The target was a nucleotidyltransferase domain-containing protein from Rhodothermales.

Target sequence: MTAVLPDSTPPHVRAALAEAKARLEAIYGDRLVRVVLYGSRARGDARPDSDVDLLVVLRGDYQAHRELKDRLVPVTLDLLDRYGVAVSAQPYGDGELRNHTLTFPRNVDREGVTL

Starting binder sequence: GPDRIRFQWLDESGRPLEGETVRPTPEEAERVIREEIQFFPALEIRVPKAAASVADFARLMRAVYELAKVEDLQVRNTSDGYFIVNARLRPKPQ

This is the structural model for those sequences.
């Protein structure tokens, strides 16, 4: 894990993030542009039971990647079982972030941590 | 009661289907899922953390995944002591 996470990030969350990134790389391969942690875990103000919010940035548009969203389900289940961590992973097209489609762009730009 | 799991079946728009709320015990939950999941396009589950361990919760979610094609699964914690799951479902091919 080469990302700069807040010092307050618990070890089991660090481990869950490392596994999440590895699994997403295997699932999406060359389509994966980056994985961005955002929300309280990125800001450093998370509670012990806070969710882990991940943006999965994929090459292309968001609608093309909805067909692959079901592949995230085993990852979510395994991270919950192994680490006790609830992960919300949302796919996003890389064009949406560059064009500031207004759904997440300022939150990700301001506080996101690329894994 | 407050120690029960709540299944709320939803329509394709994500709106609650009236009369389709079930409150199983943890022991009943997998059987209820097995009997009912194929009839509905979506499901919200509320699990009190007092009623089920993380392992029990993960096992229930895996049962959902095994019994239907899950197009989307969102899991979150609430600050007031619940896991909340929203699942969008399709029947598996025969």
């Amino acid at each position: 894990m080469t990302a700069v996470l807040p010092d307050s990030t618990p070890p089991h969350v660090r481990a869950a993030l490392a596994e999440a990134k590895a699994r997403l790389e295997a699932i999406y391969g060359d389509r994966l542009v980056r994985v961005v942690l955002y929300g309280s875990r990125a800001r450093g103000d998370a509670r012990p039971d806070s969710d882990v919010d991940l943006l999965v940035v994929l090459r292309g548009d968001y609608q093309a990647h909805r067909e692959l969203k079901d592949r995230l389900v085993p990852v979510t289940l395994d991270l919950l079982d192994r680490y006790g961590v609830a992960v919300s992973a949302q796919p996003y097209g890389d064009g949406e972030l560059r064009n500031h489609t207004l759904t997440f762009p300022r939150n990700v730009d301001r506080e996101g941590v690329t894994l | 009661g407050p120690d029960r799991i709540r299944f709320q079946w939803l329509d394709e728009s994500g709106r609650p289907l009236e009369g389709e709320t079930v409150r199983p015990t943890p022991e009943e939950a997998e059987r209820v899922i097995r009997e009912e999941i194929q009839f509905f396009p979506a499901l919200e589950i509320r699990v009190p953390k007092a009623a089920a361990s993380v392992a029990d919760f993960a096992r229930l979610m895996r049962a959902v995944y095994e019994l239907a094609k899950v197009e989307d699964l969102q899991v979150r914690n609430t600050s007031d002591g619940y896991f909340i799951v929203n699942a969008r479902l399709r029947p598996k091919p025969q």

Nothing was measured in the laboratory: every structure and every outcome was a computed prediction.

The first step introduced L73I, N77R and T78N into the binder and produced a large predicted loss. In the starting design, L73 lay against target V73 and L77, while N77 hydrogen-bonded to target D51 and the backbone of D49. The variant could not be placed reliably on the target. Arginine might seem suited to that acidic loop, but may have been too long to reproduce the bonds of asparagine.

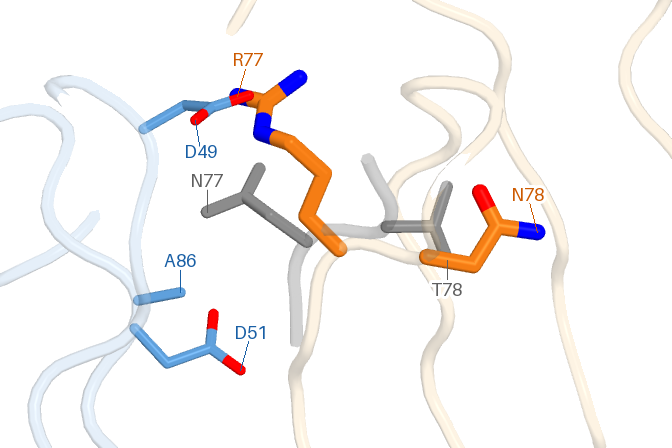
Binder N77R and T78N near target D49, D51 and A86, with old side chains in gray, new ones in orange and target residues in blue. Here and below, any dashes link polar atoms that lie close in one sampled model; the text counts only contacts that most of the models share.

With I37A, Y65N and K92R, the binder ranked far better and became the working design. Y65 had rested on target V73, P74 and L77, whereas N65 had no persistent partner, and positions 37 and 92 had none before or after. Elsewhere, binder K69 gained a salt bridge to target D70, and binder V75 met target L80 as binder A58 left it. Removing the bulky ring may have let the binder settle differently, although Y65N was not tested alone.

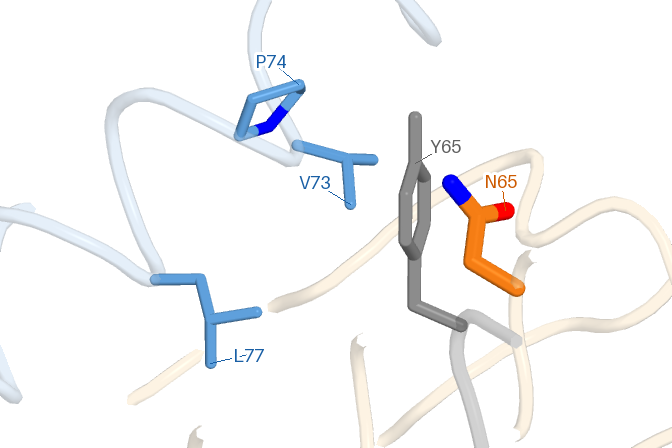
Binder Y65N beside target V73, P74 and L77.

V54R and N77D together ranked far worse, leaving no dependable model of the complex. The first put a charge where valine had touched the hydrophobic target L80. The second put a carboxylate where an amide had bonded to target D49, S50 and D51, plausibly exchanging hydrogen bonds for repulsion.

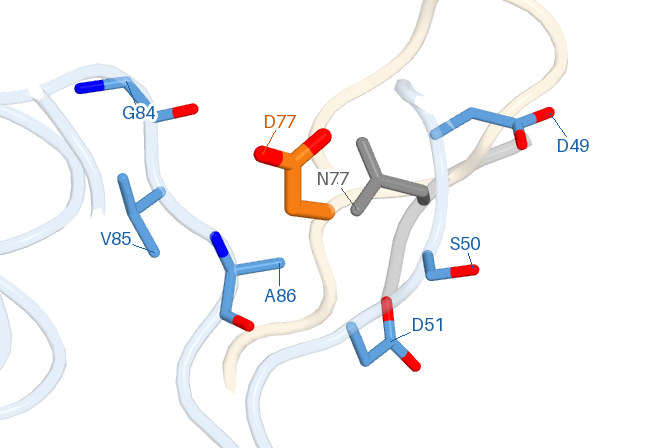
Binder N77D with target D49, S50 and D51.

A large predicted loss followed Q74W, N77K and F83I. Binder Q74 had only grazed the target, but F83 had covered target L80, G84 and A86, and N77 had held the acidic loop. The new contacts were uncertain, though the charge of lysine evidently did not rescue the combination.

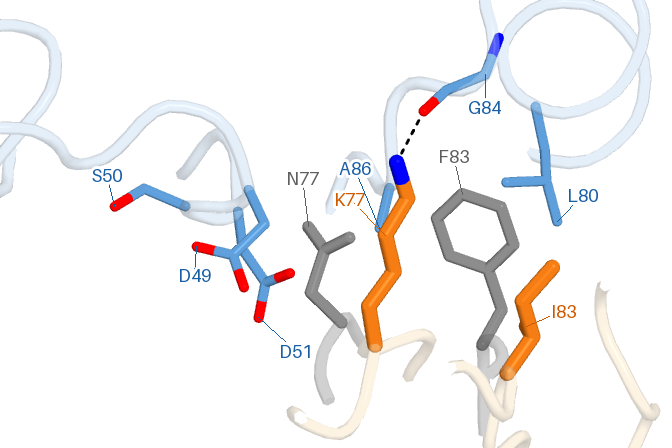
Binder N77K and F83I near target D49, D51, L80 and A86.

The next step paired R62H with V75R and ranked far worse. R62 had formed salt bridges to target D78 and D81, and V75 had sat against target T76, L80 and A86. No reliable arrangement emerged. The shorter, mostly neutral histidine would probably have lost the bridges, while arginine brought charge to a largely nonpolar patch.

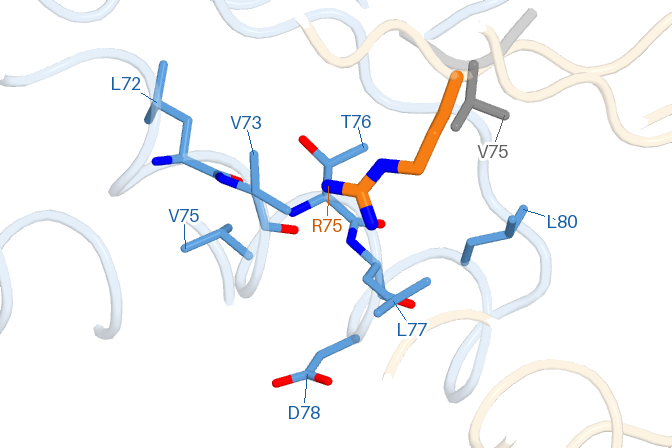
Binder V75R among target T76, L77 and L80.

Combining K49L, M61I and F83L gave a large predicted loss. Position 49 gave up a marginal contact with target D49, and I61 still met target L77. L83 kept target L80 but no longer reached G84 or A86, and binder V75 also lost target L80. Thinner coverage of this patch may have contributed.

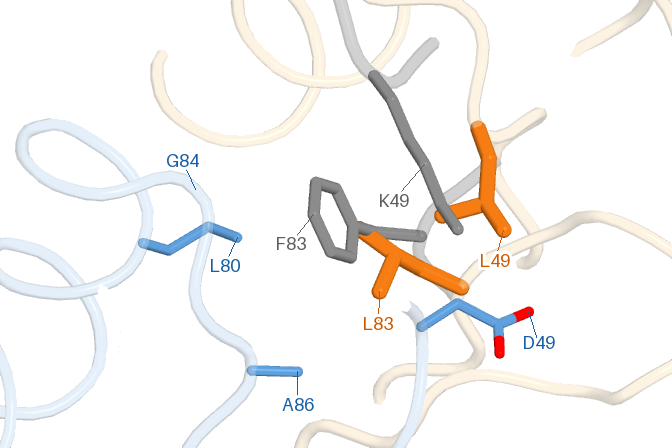
Binder F83L and K49L with target D49, L80, G84 and A86.

The variant carrying V54H and M61V ranked far worse and had no trustworthy placement. V54 and M61 had touched target L80 and L77, respectively. A polar ring and a short, branched side chain were perhaps poor partners for those leucines.

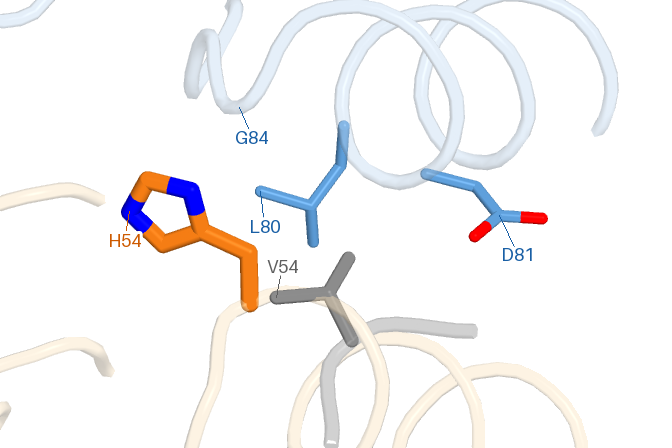
Binder V54H beside target L80, D81 and G84.

When V54H was combined with E71D and L73I, the predicted loss was again large, and the new interface could not be defined. Binder E71 had been peripheral, so the likelier causes were disturbed hydrophobic contacts, those of V54 with target L80 and of L73 with target V73 and L77.

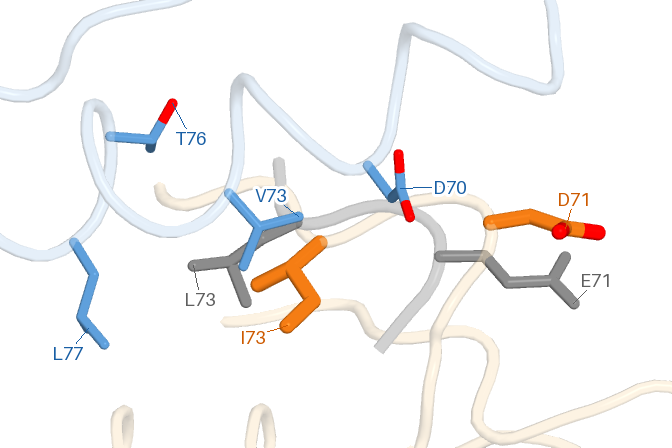
Binder E71D and L73I near target D70, V73 and L77.

A68P and V85A brought a predicted gain, and both entered the working design. P68 merely brushed target K69, where alanine had made no lasting contact, and position 85 had no regular target partner in either form. The binder nevertheless shifted: its R62 settled against target L77 and D81, and its N65 backbone bonded to target K69. In exchange, binder K69 lost target D70, and binder V70 lost target V73. Proline may have stiffened its loop in a favorable shape, but its effect was inseparable from that of V85A.

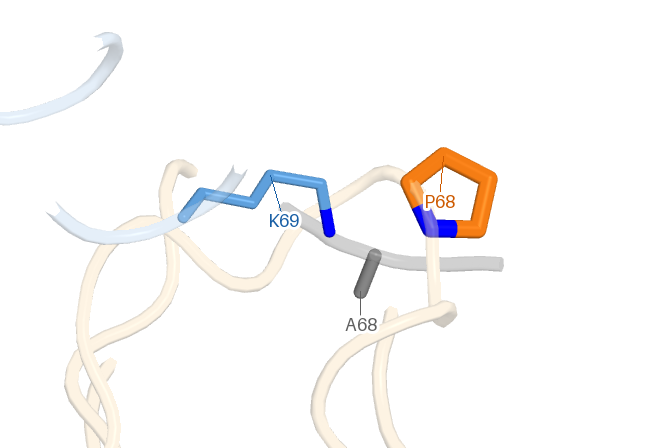
Binder A68P next to target K69.

V54L, A58D and N65V ranked far worse than this new working design, with no credible complex predicted. A58 had lain against target D81, so aspartate there probably set like charges together. At position 65, valine could not offer the side-chain hydrogen bond that asparagine had made to the backbone of target K69.

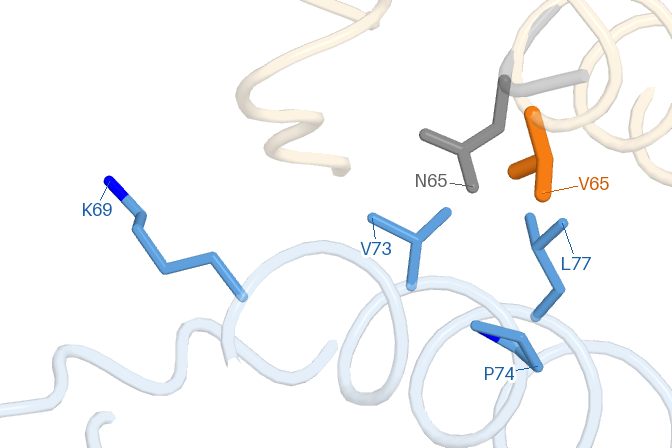
Binder N65V with target K69, V73, P74 and L77.

Introducing E66A and V75R caused a large predicted loss. E66 had only skimmed target K69, and V75 had lightly touched target L77, L80 and A86. As with the earlier V75R variant, the binder's placement became uncertain, suggesting that this hydrophobic site had little room for a long, charged side chain.

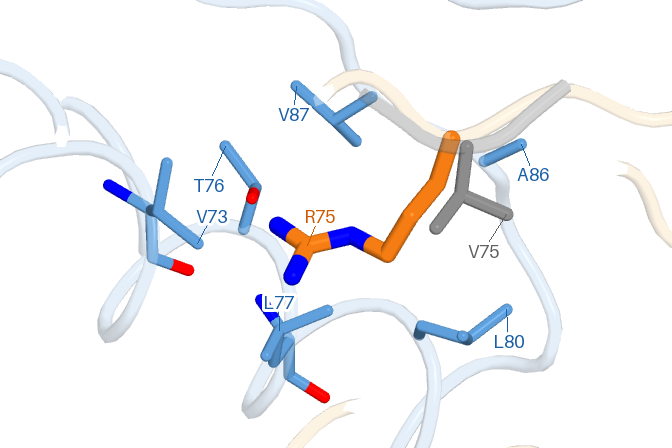
Binder V75R near target L77, L80 and A86.

The step comprising V54L, A58M and R88V ranked worse. L54 retained target L80, M58 reached target L77 and L80 as well as D81, and position 88 lost a faint contact with target L68. Binder E71 gained a backbone hydrogen bond to target K69, but binder R62 stopped resting on target D81. Methionine may have crowded that arginine, one helical turn away.

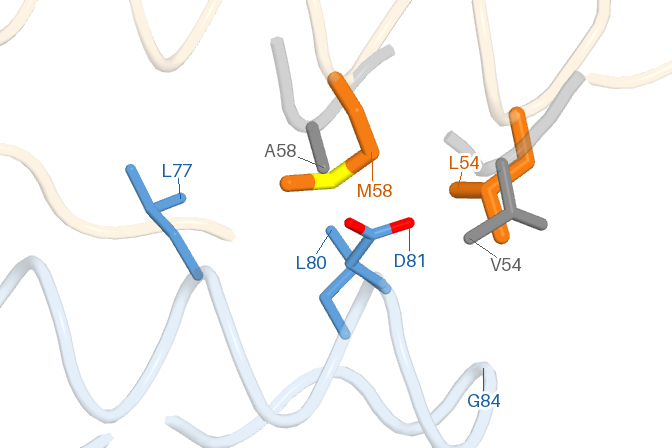
Binder A58M and V54L with target L77, L80, D81 and G84.

For L73Y, R76H and T78R, the result was a large predicted loss. Y73 added target L77 to the existing contact with target V73, H76 turned a slight touch on target D51 into a hydrogen bond, and position 78 stayed marginal. However, binder R62 and D72 ceased to lie against target D81 and L68, respectively, and binder V70 lost its backbone bond to target K69. The local additions possibly came at the expense of the wider fit.

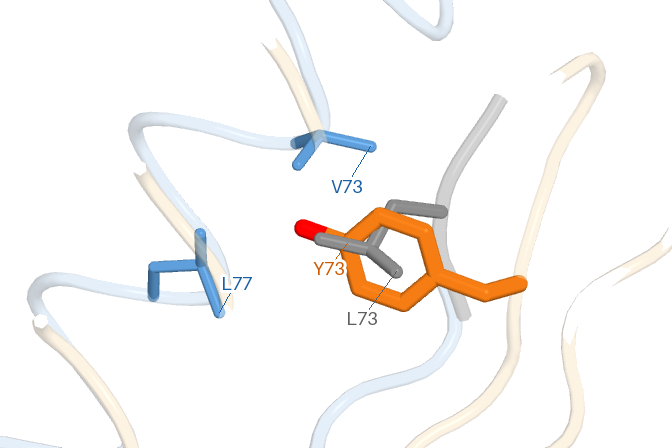
Binder L73Y against target V73 and L77.

N65Y with E71Y ranked far worse. The restored Y65 kept the hydrogen bonds to target K69 and spread from target V73 onto K69, P74 and L77, while Y71 met target H65 as glutamate had. Binder R62 no longer leaned on target D81, but the contacts did not readily explain so large a decline.

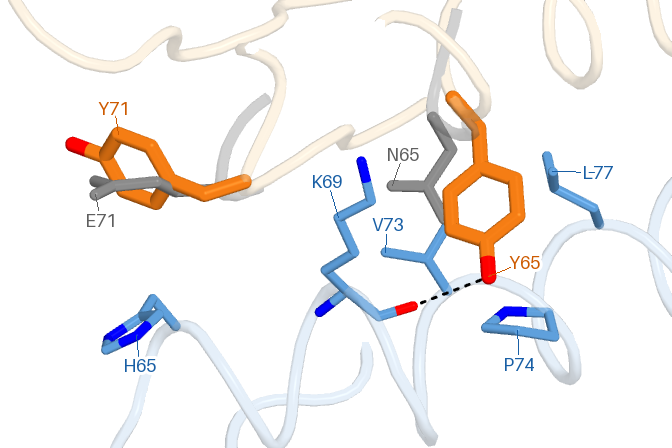
Binder N65Y and E71Y with target H65, K69, V73, P74 and L77.

A predicted loss accompanied T25L, V54I and N65Y. Position 25 stayed out of the interface, I54 added target G84 to L80, and Y65 again covered target V73, P74 and L77. Despite other additions, including a salt bridge from binder K49 to target D49, binder M61, R62 and F83 lost their packing against target L77, D81 and L80, respectively. This was consistent with tyrosine altering how the helix sat, without proving it.

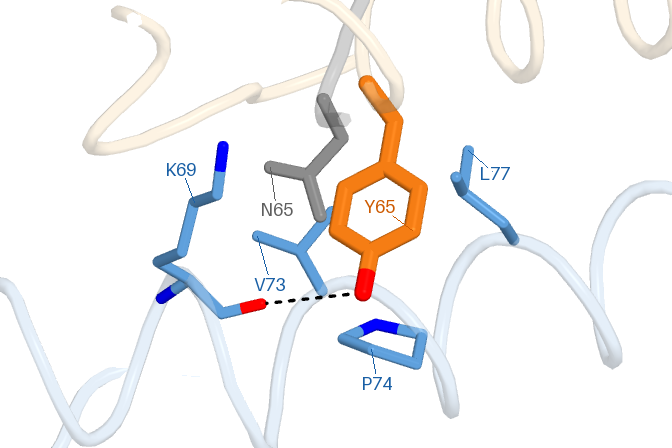
Binder N65Y beside target K69, V73, P74 and L77.

With R62L, N65S and S79N, the design ranked far worse. L62 touched target V73 and L77 but could not replace the salt bridges to D78 and D81. S65 lay against target L68 and K69 without the former hydrogen bonds, and position 79 remained peripheral. The binder shifted, its V54 leaving target L80, which suggested that the lost polar contacts had helped to align it.

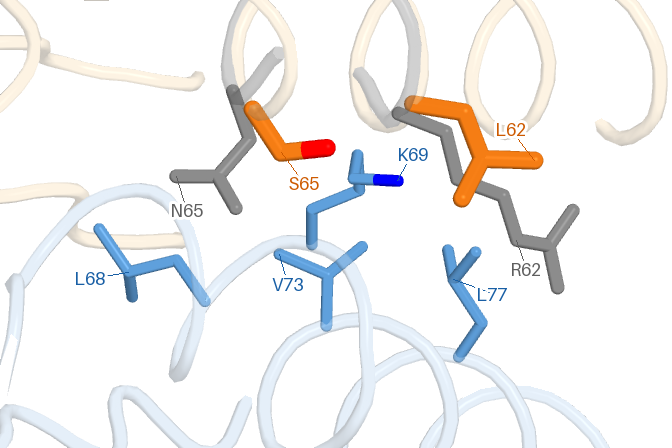
Binder N65S and R62L near target L68, K69, V73 and L77.

The replacements P68S and F83Y gave a predicted loss. Serine, like proline, scarcely reached target K69, while Y83 lost the contact that phenylalanine had made with target L80. A looser loop, a hydroxyl ill suited to a nonpolar site, or both could have been responsible.

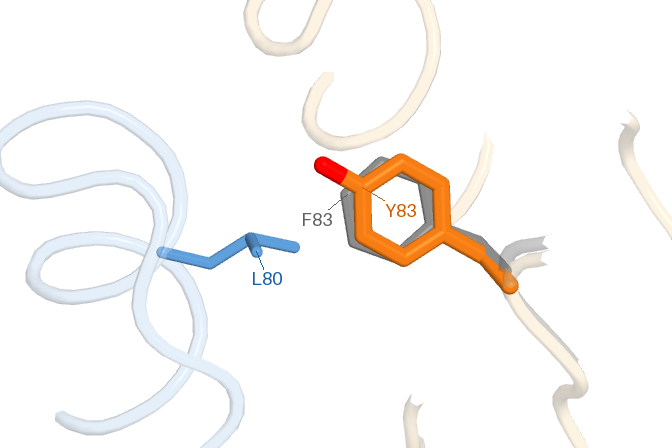
Binder F83Y with target L80.

The best design overall came from the ninth step. It carried I37A, Y65N, A68P, V85A and K92R, ranked far better than the start and had a confidently predicted interface.

Final binder sequence: GPDRIRFQWLDESGRPLEGETVRPTPEEAERVIREEAQFFPALEIRVPKAAASVADFARLMRAVNELPKVEDLQVRNTSDGYFIANARLRPRPQ

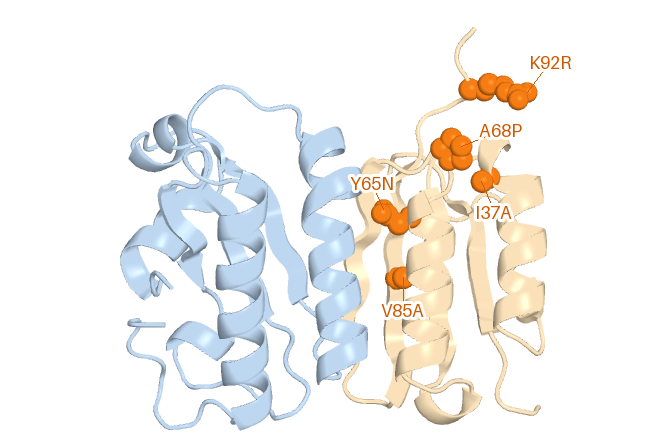
The final complex, with the target in pale blue, the binder in pale orange and side chains that differ from the start as orange spheres.

Taken together, the predictions favored a binder that covered target V73, L77 and L80 with the nonpolar side chains of V54, F57, M61, L73 and F83. Beside these, they favored a small A58 and an arginine at position 62 bridging target D78 and D81. Hydrogen bonds completed the interface: binder N65 and the following loop, which held P68, engaged target K69, binder Q74 engaged target S88 and Q90, and binder N77 engaged target D51.

Because replacements always came in groups, the preferences at single positions remained inferences. The changes to avoid appeared to be polar or charged residues at binder positions 54 and 75, either charge at 77, larger side chains at 58, and departures from R62, N65, L73 or F83. Bulkier side chains that added local contacts repeatedly appeared in designs that ranked worse, so the predictions favored preserving the fit of the whole interface over enlarging any one contact.